# Antibody variants against a Paenibacillus DinB-like protein

The target was a DinB-like domain-containing protein from Paenibacillus.

Target sequence: MNYSHFAKQLDITRGNLYKVLESVSETSADKQPVGFSNTIRWNVGHILTVAEMFIFNNLQTSGLPKEYTSLFAPGTKPSDWTGELIPLSTLLAQLQDQVVRIKQHVEIYSDETLPEPLKLGPVLQLNSMGEVCNLALYHEAMHTGFIHALKRIV

Starting antibody Fv, numbered sequentially along each chain: VH: QVQLVQSGAEVKKPGSSVKVSCKASGGDIKKYHDSWVRQAPGQGLEYLGLIIIHFGRTKYNEKFKGRVTITADKSTSTAYMELSSLRSEDTAVYYCARAKRYMLDLDGLKYWGQGTMVTVSS VL: DVVMTQSPLSLPVTLGQPASISCRSSQSVVYFNGTTYLYWFQQRPGQSPRRLIYKVSNRDSGVPDRFSGSGSGTDFTLKISRVEAEDVGVYYCMQYFGFPTTFGQGTKLEIK

Backbone model:
């Protein structure tokens, strides 16, 4: 893959997420409009956690608490949360640190193929760092757009 | 062949600090976690933290937050662990240990240094 | 922190007989892709820990085939099919899934 193109796209995509979140309060982050199954806080944590899962694939290298998979991974929802909520400011700081960690990691392995395909559920199979990175960018952009829509109605 | 060679034994007074070195040979310093683990006499193994030497990125066990500092000199492929405000219960053998980072995986602590005895006595 | 609990803590064994060491984690050490980050170490008297088994059941190079690991979820076992004199030492399980990395208390294997 072309690392410099990936790094630039990551900065753009993550920058758009920061911009969308600028006017979101802790209160509005938890509002769940009728017809929606999640919240802004969940989507932010979901972007963060899924990128971590795809790119690092091990909690020892993670900058995230281990609890984040039970809070934000695919198949989770805010209505299942028990205990204190993760502050939006904490998630934002973690998103900023994650960009640094992603760039460092991907640069090392940007030209490598996976020795075994990464299987994510029954249909999704990834064969290279480039495919993993493309999926992570796609996923983040999709959820950033969803946050933007939620922001307008909460 | 990865080898980890540590600095020699130290005797320290309570309240002082100690800095143990671990020089690594072999392997690409970008692709390893270098960890510190200690073992008090007659006791089990206790994890202190890690560094990626190339990036200087560290992660610490909260039990030691504020007392442990892990640093590196990437030109010599050497990691350092400094433990401050020493107490008698810090008397232990201190090991460095190395895990390899893969693209989407991390291998457990395969390579270990010989250990450094740190004795804290008044 | 993930608590690793070993049983027994002391294991006297007759030469040539089998030995079995249990390790239980307080929570799953299995990542969402099925990879299990459970490891076994041997520490001979006066030596550094030596890794025997990685990811539940895989022997490191140079580890005799009388050593085997098994288990899933939170319950894991190290077996020595026929104990030899050189097997004397302390055995540790380790999880390398959650941070911080944690070890079992150790099992001291001795010859009767």
């Amino acid at each position: 893959m072309n690392y410099s193109h990936f790094a630039k796209q990551l900065d753009i995509t993550r920058g758009n997420l920061y911009k969308v979140l600028e006017s979101v309060s802790e209160t509005s982050a938890d509002k769940q409009p009728v017809g929606f199954s999640n919240t802004i806080r969940w989507n932010v944590g979901h972007i963060l956690t899924v990128a971590e899962m795809f790119i690092f694939n091990n909690l020892q290298t993670s900058g995230l608490p281990k609890e984040y998979t039970s809070l934000f991974a695919p198949g989770t929802k805010p209505s299942d949360w028990t205990g204190e909520l993760i502050p939006l400011s904490t998630l934002l700081a973690q998103l900023q640190d994650q960009v640094v960690r992603i760039k460092q990691h991907v640069e090392i392995y940007s030209d490598e193929t996976l020795p075994e395909p990464l299987k994510l559920g029954p249909v999704l199979q990834l064969n290279s760092m480039g495919e993993v990175c493309n999926l992570a960018l796609y996923h983040e952009a999709m959820h950033t757009g969803f946050i933007h829509a939620l922001k307008r109605i909460v | 062949q990865v080898q980890l060679v540590q600095s020699g034994a130290e005797v320290k007074k309570p309240g002082s600090s100690v800095k143990v070195s671990c020089k690594a040979s072999g392997g690409d310093i970008k692709k390893y976690h270098d960890s510190w683990v200690r073992q008090a006499p007659g006791q089990g193994l206790e994890y202190l933290g890690l560094i990626i030497i190339h990036f200087g990125r560290t992660k610490y066990n909260e039990k030691f937050k504020g007392r442990v500092t892990i640093t590196a000199d990437k030109s010599t492929s050497t990691a350092y662990m400094e433990l401050s405000s020493l107490r008698s219960e810090d008397t232990a053998v201190y090991y460095c240990a190395r895990a390899k980072r893969y693209m989407l995986d991390l291998d457990g602590l395969k390579y270990w240094g010989q250990g450094t005895m740190v004795t804290v006595s008044s | 922190d993930v608590v690793m609990t070993q049983s027994p803590l002391s294991l006297p064994v007759t030469l040539g007989q089998p030995a079995s060491i249990s390790c239980r984690s307080s929570q799953s050490v299995v990542y969402f892709n099925g990879t299990t980050y459970l490891y076994w170490f041997q520490q001979r008297p006066g030596q550094s820990p030596r890794r025997l088994i990685y990811k539940v059941s895989n022997r490191d190079s140079g580890v005799p085939d009388r050593f085997s690991g098994s288990g899933s979820g939170t319950d894991f076992t190290l077996k020595i099919s026929r104990v030899e004199a050189e097997d004397v030492g302390v055995y540790y399980c380790m999880q390398y899934f959650g941070f911080p990395t944690t070890f079992g208390q150790g099992t001291k294997l001795e010859i009767k």

All structures here were predicted by computer, and the outcomes were calculated from their interfaces rather than measured.

1. The first variant was VH Y102V, in CDR-H3, where the tyrosine only grazed target H105 and Y109. It ranked far worse than the starting design, which remained the incumbent. No reliable pose emerged, and such faint contacts do not explain the loss. The ring may have supported the shape of the loop.

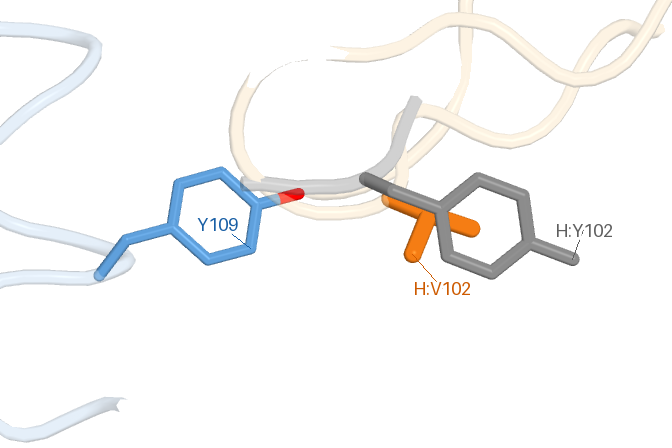
VH Y102V beside target Y109, with the old side chain in gray, the new one in orange and the target residue in blue. These views use one predicted model apiece and draw its polar contacts as dashes; a bond that most other predictions lack is treated as absent in the text.

2. Next came VH K31L + VL G98N. The CDR-H1 lysine lay against target I108 and Y109 and formed a salt bridge with E112, while the CDR-L3 glycine hydrogen-bonded through its backbone to target Q60. The calculation disfavored the pair and could not place the antibody with confidence. Losing the salt bridge or crowding the glycine's position could have been responsible, but neither replacement was tried alone.

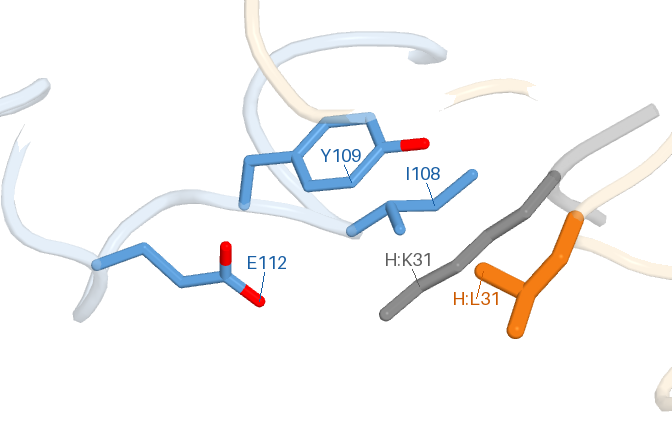
VH K31L with target I108, Y109 and E112.

3. VL F32P+N33E changed two neighbors in CDR-L1. The phenylalanine rested on target M53 and L120, and the asparagine brushed target N57 and L118. The variant ranked about level with the incumbent, which stayed. The proline made no lasting target contact, while the glutamate hydrogen-bonded to target N57. Elsewhere, VL Y31 reached target L59, and VH lost some packing against target I55, Y109 and T113. Gains and losses may have roughly canceled.

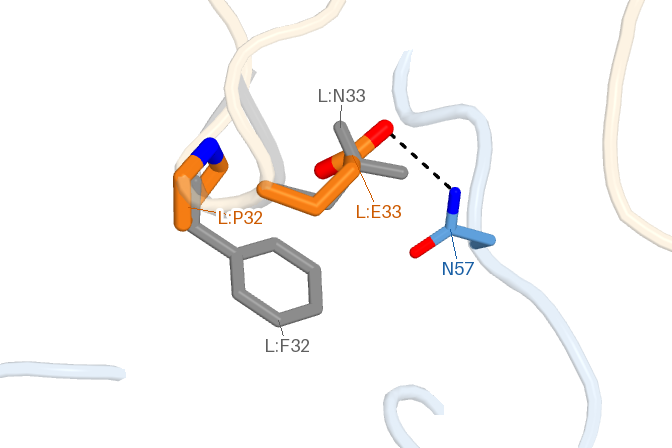
VL F32P+N33E near target N57, with the old binder superimposed on the new pose.

4. VL T101Q replaced a CDR-L3 threonine that hydrogen-bonded to target Q60. By the model, this variant was far less likely to bind, and it was dropped. Its pose was too uncertain to interpret. Glutamine can also form hydrogen bonds, but it may have been too long to reproduce the threonine's geometry.

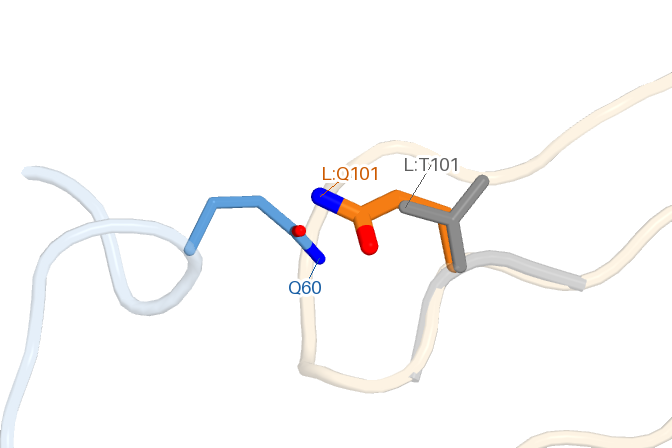
VL T101Q and target Q60, with the variant superimposed on the earlier design's pose.

5. VL Y31N exchanged a CDR-L1 tyrosine that leaned on target N57. It ranked better and became the incumbent. The asparagine itself hardly reached N57, but neighboring VL F32 now packed against that target residue. Removing the bulky ring may have let the loop settle more comfortably on the surface.

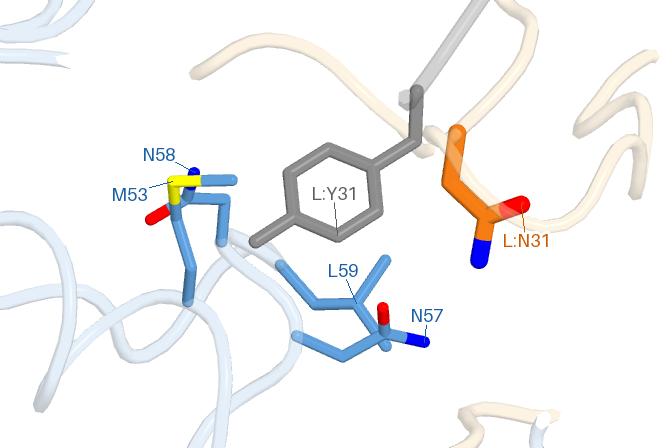
VL Y31N with target M53, N57, N58 and L59.

6. VL N33H+T101I altered an asparagine that now sat against target L118, along with the threonine bonded to target Q60. The calculation strongly disfavored the combination, and neither replacement was kept. The histidine retained L118 and both packed against and hydrogen-bonded to target N57, which VL F32 no longer touched. The isoleucine met Q60 without a hydrogen bond. Given variant 4, the missing threonine hydroxyl was the likelier cause, although the histidine could have contributed.

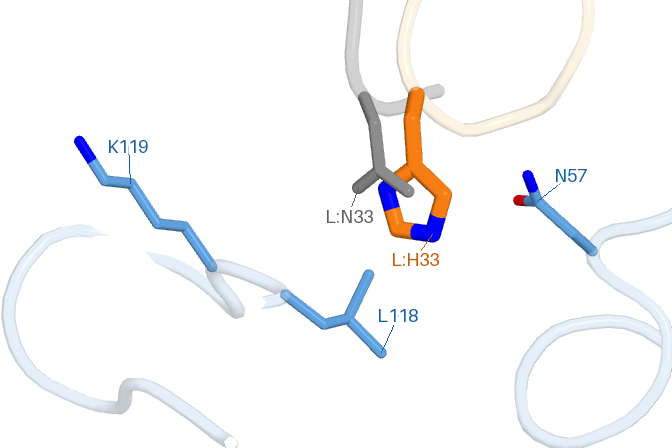
VL N33H with target N57, L118 and K119.

7. VH R101S shortened a CDR-H3 arginine that hydrogen-bonded to target H105 and, through its backbone, to target Y109. The result ranked far below the incumbent and gave no trustworthy pose. Serine was probably too short to reach H105, and the loss of the long, charged side chain may also have unsettled the loop.

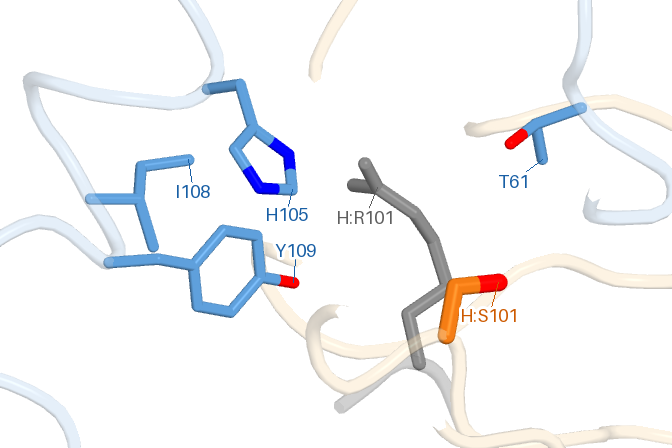
VH R101S with target T61, H105, I108 and Y109.

8. VL F32W+N33L returned to CDR-L1, where the phenylalanine contacted target M53, N57, L118 and L120, and the asparagine contacted L118. The calculation favored this pair, and both replacements joined VL Y31N in the incumbent. The tryptophan hydrogen-bonded to the backbone of target M53 and packed against M53, F54, N57 and L120. The leucine lay on target L118, and VL F97 gained contact with target N58. A broader ring with an NH donor, next to a nonpolar side chain, plausibly suited this largely hydrophobic patch, though their contributions could not be separated.

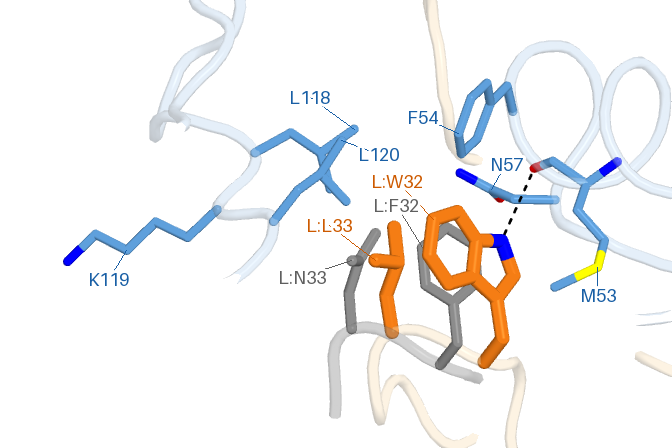
VL F32W+N33L with target M53, F54, N57, L118, K119 and L120.

9. VH M103V replaced a CDR-H3 methionine that lay among target Y109, E112, T113, L114 and M129, with its backbone hydrogen-bonded to target H105. The calculation showed no real preference, so the methionine stayed. Valine preserved the backbone bond and the packing with Y109, L114 and M129, while VL W32 picked up target L118. The lost contacts with target E112 and T113 apparently mattered little.

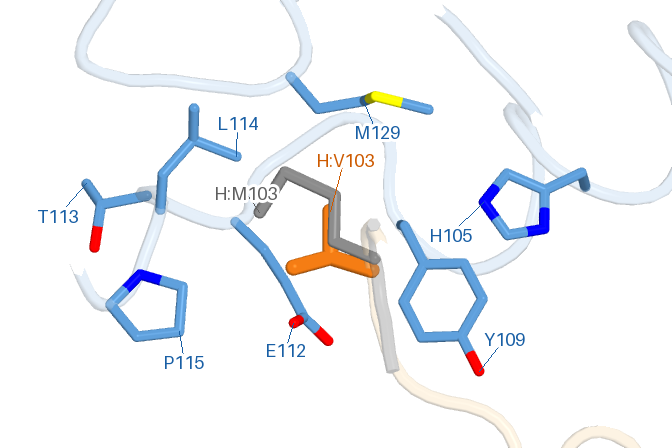
VH M103V with target H105, Y109, E112, T113, L114, P115 and M129.

10. In VH H33L, a CDR-H1 histidine resting against target T61 gave way to leucine. By the model, this variant was far more likely to bind, and it took over as the incumbent. The leucine only skimmed target Q60 and T61, and the new contacts appeared elsewhere. VH L50 packed against target Q60, the backbone of VL F97 hydrogen-bonded to the same glutamine, and VL F99 met target L59. The benefit therefore seemed indirect: exchanging the polar ring may have let this target loop sit more snugly between VH and VL.

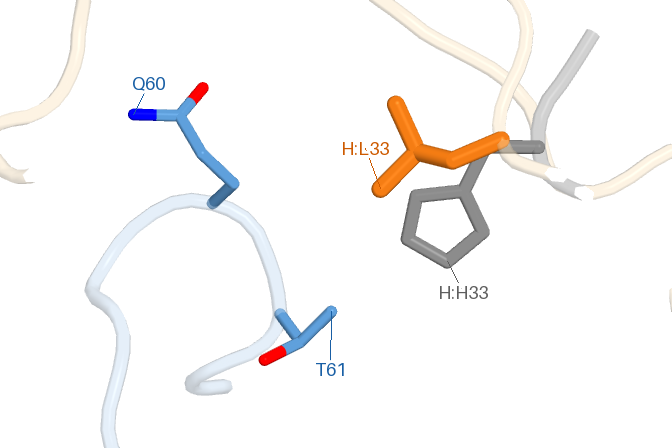
VH H33L beside target Q60 and T61.

11. VL N31T replaced the asparagine introduced in variant 5, which by now hydrogen-bonded to both the side chain and the backbone of target N57. It ranked worse and was set aside. Threonine touched N57 without either bond, although VL W32 gained a hydrogen bond to that residue and VL L33 packed against it. The contacts gained in variant 10 disappeared. Threonine branches right next to the backbone, which may have nudged the loop and disturbed the neighboring interface.

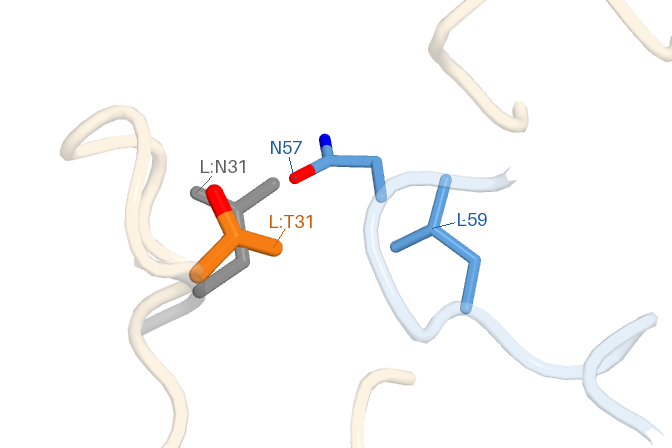
VL N31T with target N57 and L59.

12. VH M103Y put an aromatic ring in place of the methionine that spanned target Y109, E112, T113, L114 and M129. It was heavily disfavored by the calculation, leaving the incumbent unchanged. Tyrosine kept the backbone bond to target H105 and the same packing partners as valine had, while VH L50 lost target Q60. Since valine was tolerated, the local contacts did not explain the drop. The larger, stiffer side chain may have shifted how the antibody sat.

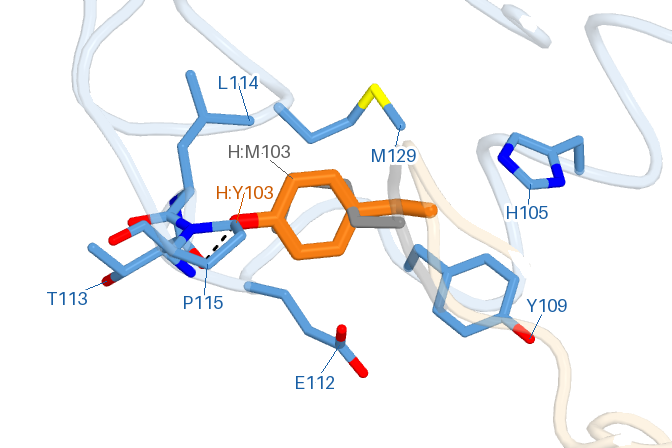
VH M103Y with target H105, Y109, E112, T113, L114, P115 and M129.

13. VL N31S again changed the asparagine hydrogen-bonded to target N57. The model rated it about as likely to bind as the incumbent, which was retained. Serine scarcely touched N57, and VL L33 gained packing there. VL W32 lost its bond to the backbone of target M53 and its contact with target L120. The asparagine's hydrogen bonds thus seemed dispensable. Taken with tyrosine and threonine, the result suggested a preference for a small residue without a branch next to the backbone.

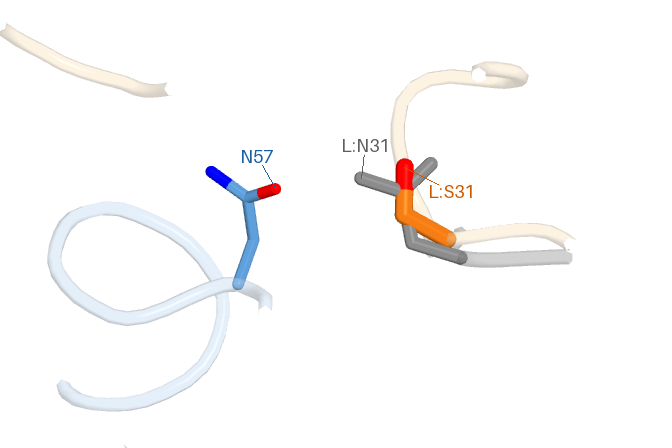
VL N31S beside target N57.

14. VH L106Q swapped out a CDR-H3 leucine nestled against target N58, Q60 and T61. The variant ranked far worse and was not kept. Glutamine hydrogen-bonded to N58 and still packed against N58 and Q60, but lost T61. VL W32 gained a hydrogen bond to target N57. However, VH L50 lost target Q60, and the backbone bonds from VL Y96 to target N58 and from VL F97 to target L59 vanished. The leucine's nonpolar shape probably supported a surrounding network that the new bonds could not replace.

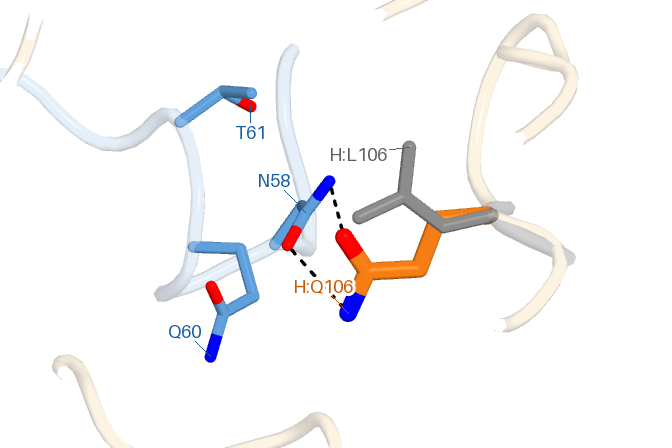
VH L106Q with target N58, Q60 and T61.

The best design overall was variant 10, which carried VH H33L and VL Y31N+F32W+N33L. It ranked far better than the start, and its interface was predicted with confidence.

Final sequence: VH: QVQLVQSGAEVKKPGSSVKVSCKASGGDIKKYLDSWVRQAPGQGLEYLGLIIIHFGRTKYNEKFKGRVTITADKSTSTAYMELSSLRSEDTAVYYCARAKRYMLDLDGLKYWGQGTMVTVSS VL: DVVMTQSPLSLPVTLGQPASISCRSSQSVVNWLGTTYLYWFQQRPGQSPRRLIYKVSNRDSGVPDRFSGSGSGTDFTLKISRVEAEDVGVYYCMQYFGFPTTFGQGTKLEIK

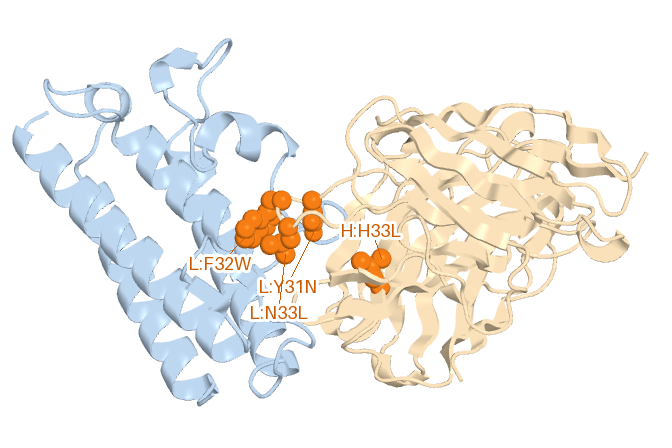
The whole final complex, with the target in pale blue, the binder in pale orange and the side chains that differ from the start as orange spheres.

For this target, the predictions favored a close fit around its loop from N57 to S62, especially Q60. That glutamine was surrounded by VH L50 and L106 and VL Y96 and F99, with hydrogen bonds from VL T101 and the backbones of VL F97 and G98. The preferred side chains in this region were leucine at VH 33 and 106, a short hydroxyl-bearing one at VL 101, and asparagine or serine at VL 31. On the hydrophobic patch of target M53, F54, L118 and L120, the model favored VL W32 and L33 as a pair.

Along the target helix bearing H105, I108 and Y109, the predictions favored keeping the long arginine at VH 101, the tyrosine at VH 102, and a nonpolar methionine or valine at VH 103. VH K30, K31, F55 and R57 covered more of this face, with VH K31 salt-bridged to target E112.

By the model, the choices to avoid were tyrosine at VH 103, tyrosine or threonine at VL 31, glutamine at VH 106, smaller residues at VH 101 or 102, and larger ones at VL 101. A replacement's own contacts were often a poor guide to its rank, and its effect on neighboring residues appeared to matter at least as much.